# Minibinder substitutions against peptide deformylase

This site on peptide deformylase from Candidatus Sumerlaeota posed a mixed chemical problem. Many acidic side chains and a few basic ones lay among hydrophobic groups and exposed backbone, so a binder had to cover nonpolar surface without stranding charges or hydrogen-bonding groups.

Target sequence: MSVLPIVMYGTPSLHETSVPVAEITDEIRRLAADMIETMYAAKGIGLAAPQIGRNIRLFVADADQVEIESRNPRVFINPEIVEESVEDEPYTEGCLSIPGVEGEVWRPSRVRVRAKDEHGNAFELEAEDLLARVIQHETDHLNGVLFIDRMEKSKRALLAGKLSALRRETEEALGAGAAQGKGGEGGSAD

Starting binder sequence: DNEELIAEYERVAETMSPEDALEELKKMRKELAKHPGGNPENPALVRIRALIAELEEKIAEQQ

Structure prediction before any mutation:
Amino acid sequence: MSVLPIVMYGTPSLHETSVPVAEITDEIRRLAADMIETMYAAKGIGLAAPQIGRNIRLFVADADQVEIESRNPRVFINPEIVEESVEDEPYTEGCLSIPGVEGEVWRPSRVRVRAKDEHGNAFELEAEDLLARVIQHETDHLNGVLFIDRMEKSKRALLAGKLSALRRETEEALGAGAAQGKGGEGGSAD
Amino acid sequence: DNEELIAEYERVAETMSPEDALEELKKMRKELAKHPGGNPENPALVRIRALIAELEEKIAEQQ
């Protein structure tokens, strides 16, 4: 198991729609395990495969960390939110790929999700509170949606300077080719 | 503002009955989780988990 680099705001994979995992192989199991260790190393409660540069429909989560000190990681392969509550509630969300940025996002307070675990076992989960929030946040990543895209526009606008600086830093880290290509080739975030 | 939150949690634990404090602190933990992504090393989160555990133990000893 290894800690993987987390891609930062401005990286194309964060804005692309992920493809289903066709087969749960040893490679997929290893990736899920690496993503779990990456999530904990970064002190996060969720991590989606686009955040480590892989556009497949896979995320990991451990929302129990707010209640217990022991680890209880969950793997969601090909997740599908099949039911949402009528009731919404706000959370102040952050993202490991958008460091130093947070914002209020309204989402359904409860969801039902269907997925497969890393062993190929299908499961269905009814989630509420923080777990429901994390599942929705990570599922958005699989559709190229970031929490800032769901914020109220005026609140999002207050973040423009920070987001612009982060994107520029990312493009510089990807090199002159990434900055040149991103600006002219598409696939870049704002 | 972790220091203000921690002080409030400790006041609740010290001034309410164990059962009432436990119920109130669990509500506060749920609200804390709504603020930046549930970082498990957040000092306020670490403290409120510890206070809840202490109260649960105290209540169990009374039974």
């Amino acid at each position: 198991m290894s800690v993987l680099p987390i891609v930062m705001y401005g990286t194309p994979s964060l804005h692309e729609t992920s493809v289903p995992v066709a087969e749960i192989t040893d490679e997929i199991r290893r990736l899920a395990a690496d993503m779990i260790e990456t999530m904990y190393a970064a002190k996060g409660i969720g991590l989606a495969a686009p955040q480590i540069g892989r556009n497949i429909r896979l995320f990991v989560a451990d929302a129990d960390q707010v209640e217990i000190e022991s680890r209880n990681p969950r793997v969601f392969i090909n997740p599908e939110i099949v039911e949402e509550s009528v009731e919404d509630e706000p959370y102040t969300e952050g993202c490991l790929s958008i460091p130093g940025v947070e914002g209020e996002v309204w989402r359904p307070s409860r969801v039902r999700v269907r997925a497969k675990d890393e062993h190929g076992n299908a499961f269905e989960l009814e989630a509420e509170d923080l777990l429901a929030r994390v599942i929705q946040h990570e599922t958005d990543h699989l559709n190229g949606v970031l929490f800032i895209d769901r914020m109220e526009k005026s609140k999002r606008a207050l973040l423009a300077g920070k987001l612009s600086a982060l994107r520029r830093e990312t493009e510089e880290a990807l090199g002159a080719g990434a900055a040149q290509g991103k600006g002219g080739e598409g696939g870049s975030a704002d | 503002d972790n220091e203000e939150l921690i002080a409030e949690y400790e006041r609740v634990a010290e001034t309410m009955s164990p059962e009432d404090a436990l119920e109130e602190l669990k509500k506060m933990r749920k609200e804390l989780a709504k603020h930046p992504g549930g970082n498990p090393e957040n000092p306020a989160l670490v403290r409120i988990r510890a206070l809840i555990a202490e109260l649960e133990e105290k209540i169990a000893e009374q039974q």

All structures and binding effects described here were computed, and none was measured experimentally.

The 63-residue minibinder engaged the target through helix 2, helix 3 and the loop between them. Each variant was made from the best design so far, called the baseline, and compared with it. All substitutions were in the binder.

Variant 1. With E41→V, predicted affinity fell sharply. The loop glutamate had packed against target K43 and formed a salt bridge with it. Valine could offer no complementary charge, a possible cause of the loss, although the variant could not be placed reliably on the target.

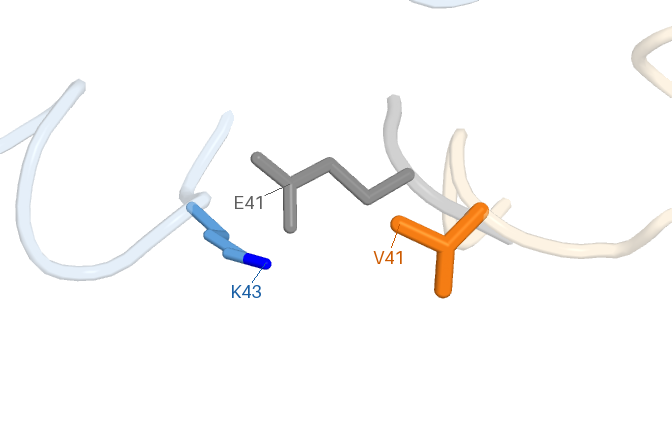
E41→V beside target K43, with the old side chain in gray, the new one in orange and the target in blue. In every panel, a dashed line is a polar contact in that particular model; a bond that most other predictions lack is treated as absent in the text.

Variant 2. E41→D left predicted affinity about the same. Aspartate kept the salt bridge to target K43 but lost the packing, suggesting that charge mattered more here than length. The baseline retained glutamate.

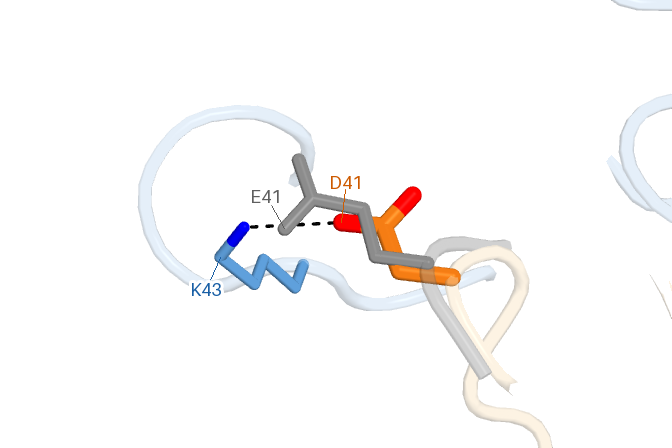
E41→D beside target K43.

Variant 3. E41→K + L45→E + R49→S caused a large decrease in predicted affinity, and no dependable pose emerged. Binder L45 and R49, in helix 3, had both packed against target V66, while R49 also touched target E67 and hydrogen-bonded to the backbone of target Q65. Repulsion from target K43, a charge against nonpolar surface and serine's short reach could each have contributed.

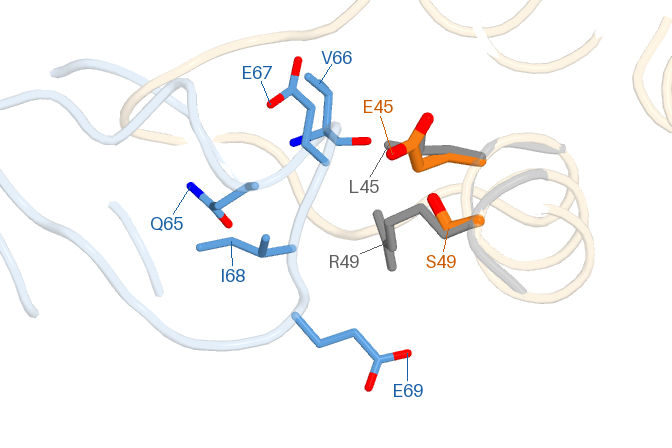
L45→E + R49→S near target Q65, V66 and E67, with the variant laid onto the baseline pose.

Variant 4. Predicted affinity fell steeply with K34→R + R49→T. Binder K34, in helix 2, had made a salt bridge to target E89, packing with target Y91 and a backbone hydrogen bond to target T92. Arginine preserved that charge in a different shape, whereas threonine probably could not reach the partners of binder R49. The new pose was uncertain, and the two effects could not be separated.

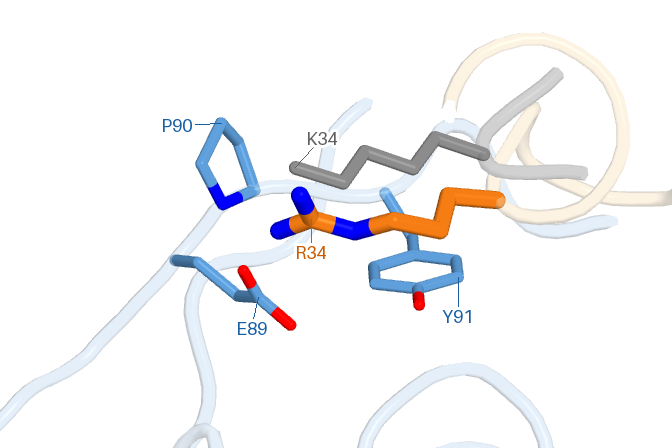
K34→R near target E89, P90 and Y91, superimposed on the baseline pose.

Variant 5. For E41→D + R49→Q, predicted affinity decreased greatly, with no reliable bound arrangement. Because E41→D alone had been tolerated, R49→Q was the likelier cause. Glutamate could still donate hydrogen bonds, so arginine's length or its charge near acidic target E67 may have been what counted.

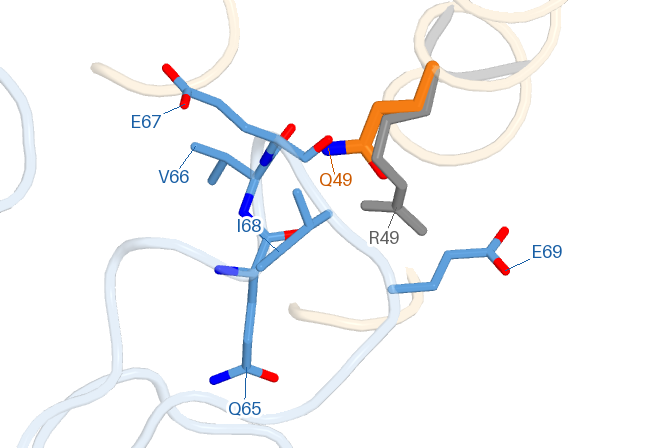
R49→Q near target Q65, V66 and E67, overlaid on the baseline pose.

Variant 6. G38→F increased predicted affinity and became the baseline. The loop glycine had only grazed target I45 and V66, whereas phenylalanine packed against target I45, E93, L130, R133 and H137. The ring probably filled vacant space, burying hydrophobic side chains along with the nonpolar portions of charged ones.

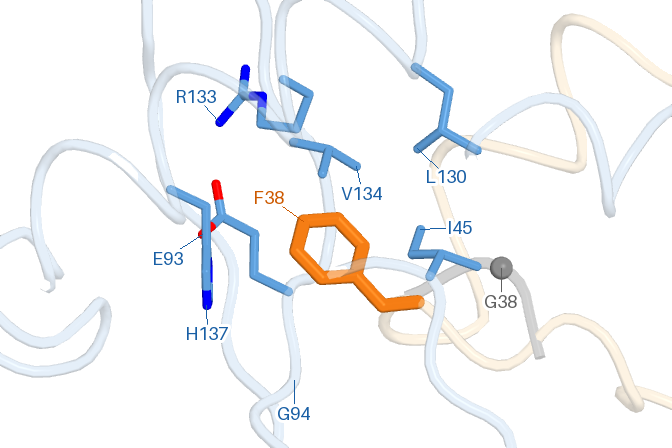
G38→F among target I45, E93, L130, R133 and H137.

Variant 7. Predicted affinity rose with R11→K + G37→A + P40→I, and all three were carried forward. In the binder loop, G37 had made backbone hydrogen bonds to target T92 and G94; alanine kept the first and added packing against target T92 and E102. Binder P40 had contacted target K43, I45 and Q65, of which isoleucine retained only Q65. Binder position 11, in helix 1, had no persistent contact either way. The added methyl packing was a plausible source of the gain, but no substitution was tested alone.

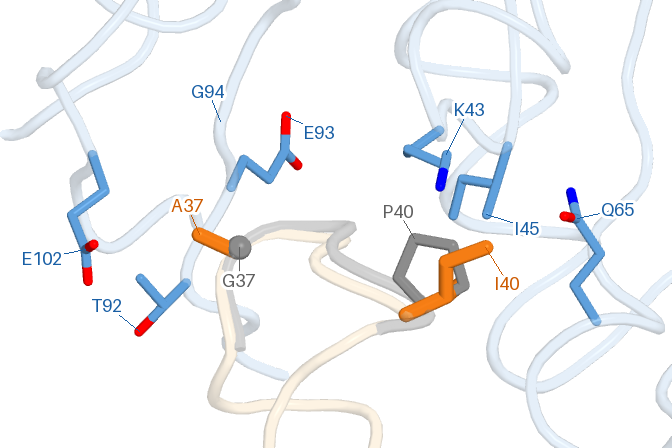
G37→A + P40→I with target K43, I45, Q65, T92, G94 and E102.

Variant 8. N42→D produced a large fall in predicted affinity. Neither loop residue touched the target consistently, yet contacts changed elsewhere. Binder A37 lost its hydrogen bond and packing with target T92, binder F38 lost target E93, and binder R29 and F38 gained packing against target V66. The new charge may have acted indirectly by shifting the loop.

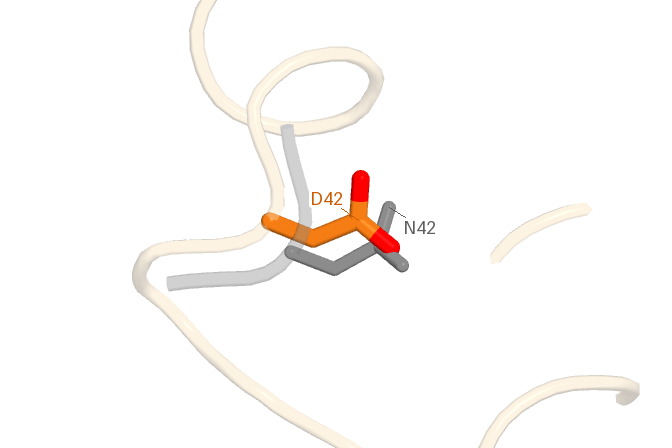
N42→D, with no target residue near enough to draw.

Variant 9. With A33→M + A37→Y, predicted affinity decreased sharply, and the binding pose was unresolved. Binder A33, in helix 2, had only brushed target Y91 and L130, while binder A37 sat against target T92 and E102. Either larger side chain might have crowded the interface and disturbed the backbone pairing.

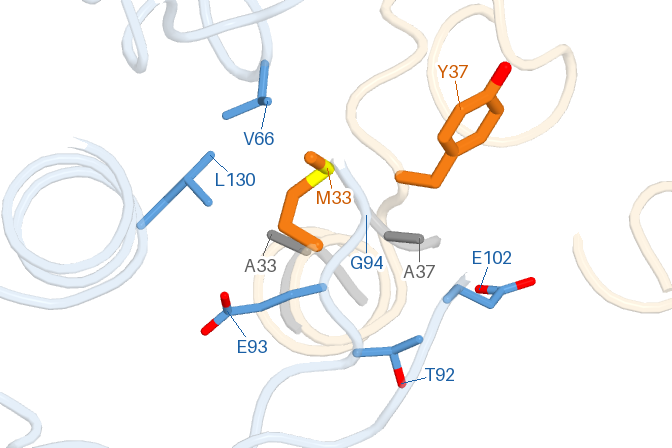
A33→M + A37→Y with target V66, T92, E102 and L130.

Variant 10. R29→K + A33→S + I40→R made predicted affinity fall far below the baseline's. Binder R29, in helix 2, had packed and formed a salt bridge with target E67, and binder I40 had rested against target Q65. Altered salt-bridge geometry, a hydroxyl near target L130 or a positive charge near target K43 could have hurt, but no trustworthy pose distinguished these explanations.

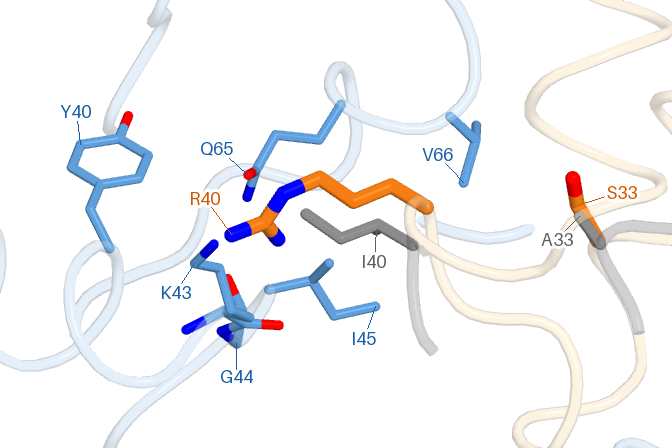
A33→S + I40→R with target K43, I45, Q65 and V66, laid onto the baseline pose.

Variant 11. Predicted affinity was essentially unchanged by T15→N, which was not kept. Neither residue at this helix 1 position made lasting contact with the target.

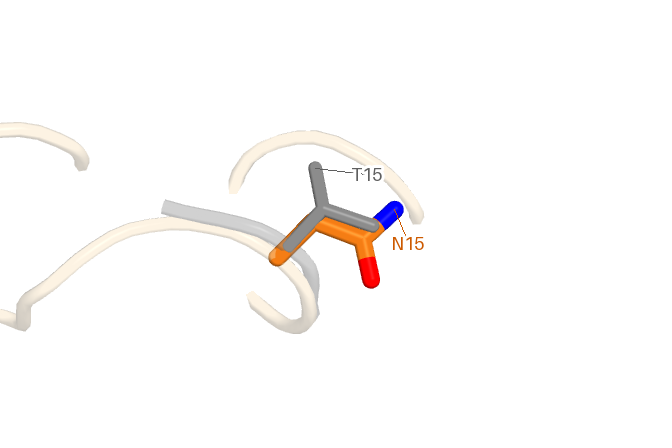
T15→N, with no target residue within drawing distance.

Variant 12. After A60→E + Q62→R, predicted affinity held roughly steady, and the baseline stood. Both helix 3 positions lacked stable target contacts before and after, so the new charges probably faced solvent.

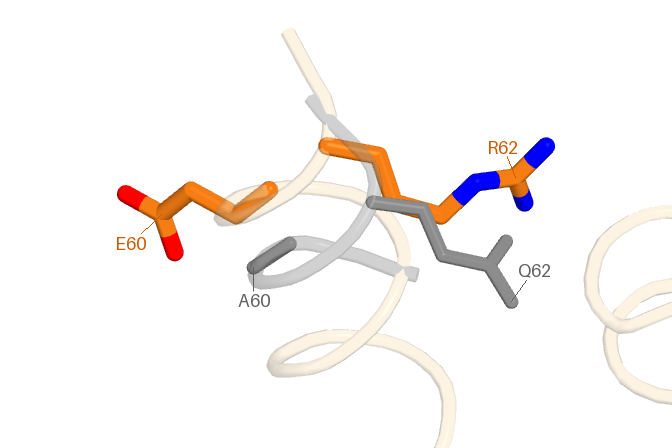
A60→E + Q62→R, with no target residue close enough to show.

Variant 13. A large decrease in predicted affinity followed R29→H + A37→M + E41→D, and the binder's placement was unreliable. Shorter, mostly neutral histidine may have lost the salt bridge to target E67, and methionine may have overfilled the space beside target T92. E41→D, tolerated in an earlier background, was less suspect.

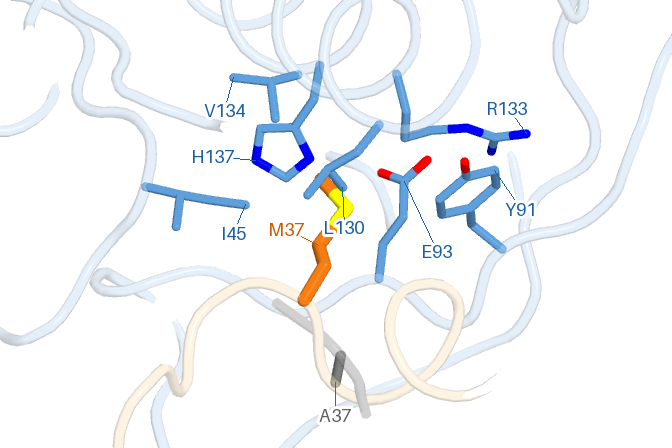
A37→M with target I45, Y91, E93, L130, R133 and H137.

Variant 14. With R29→F + H35→S + A37→N, predicted affinity fell heavily, and no convincing complex was obtained. Phenylalanine removed the charge facing target E67, and asparagine put a larger polar group where alanine had met target T92 and E102. Binder H35, in helix 2, had scarcely touched target T92. Their individual effects remained unknown.

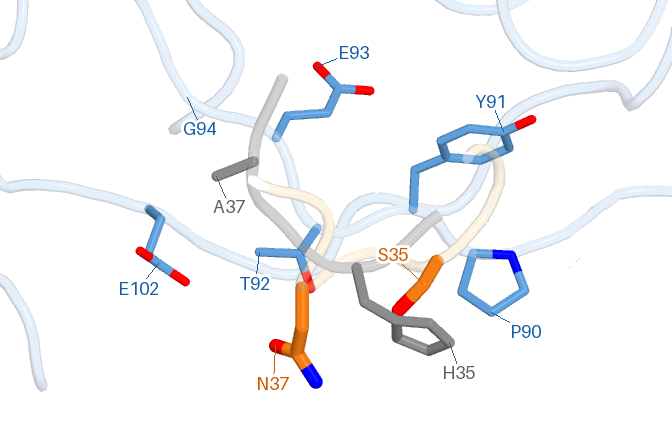
H35→S + A37→N near target Y91, T92 and E102, superimposed on the baseline pose.

Variant 15. With E8→L + P36→T, predicted affinity increased, and both substitutions entered the baseline. Neither binder position 8, in helix 1, nor position 36, in the loop, contacted the target steadily before or after. The contacts did not explain the gain.

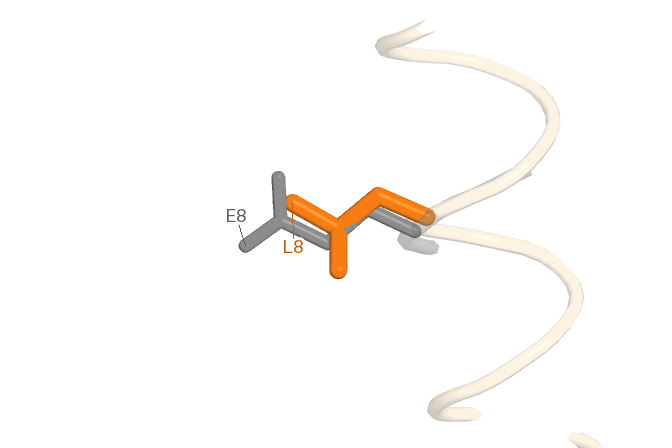
E8→L, with no target residue near enough to draw.

Variant 16. Predicted affinity decreased steeply with E41→D + R49→P. Aspartate formed a salt bridge with target K43, against which this baseline's glutamate had only packed. Proline, however, lost arginine's contacts with target Q65, V66 and E67, merely grazed target E69, and may have distorted helix 3. It was the likelier cause.

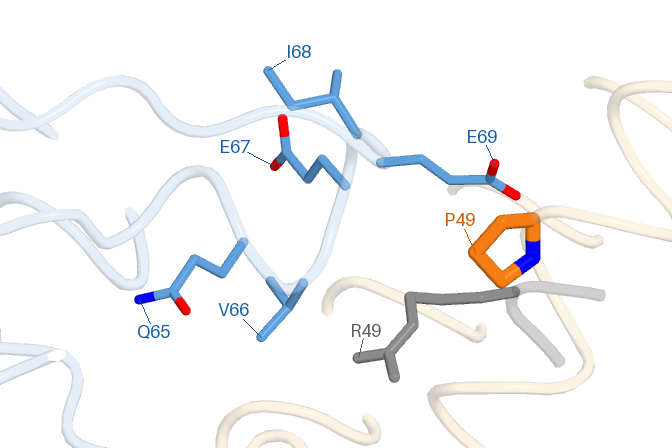
R49→P near target Q65, V66, E67 and E69.

The best design was variant 15, carrying E8→L + R11→K + P36→T + G37→A + G38→F + P40→I. Its predicted affinity was far above that of the starting design, and its interface was modelled with confidence.

Final binder sequence: DNEELIALYEKVAETMSPEDALEELKKMRKELAKHTAFNIENPALVRIRALIAELEEKIAEQQ

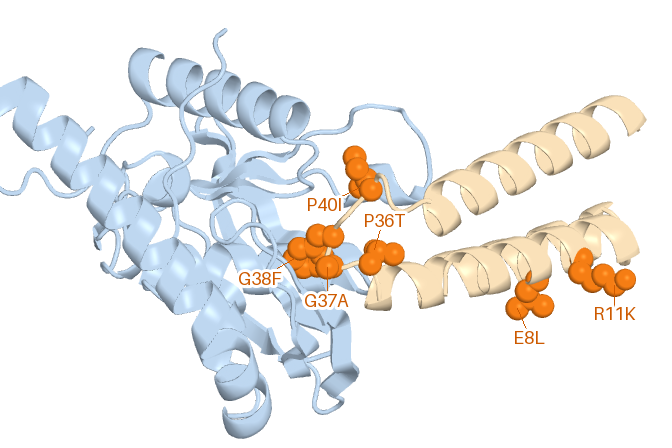
The final complex, with the target in pale blue, the binder in pale orange and side chains that differ from the start as orange spheres.

Overall, the predictions favored a closely packed loop flanked by basic residues. The clearest gain came from an aromatic ring at binder position 38, against target I45, E93, L130, R133 and H137. Beside it, small binder A37 paired with the backbone of target T92, binder I40 packed against target K43 and Q65, and an acid at binder position 41 suited target K43. On the helices, binder R29, K30 and K34 met target E67, D129 and E89, respectively, hydrophobic binder L45 covered target V66, and the long binder R49 reached the backbone of target Q65.

The predictions disfavored valine at binder position 41 and aspartate at 42. They also went against every variant that replaced binder R29, A33 or R49 or enlarged binder A37, although those substitutions were only tried in combinations.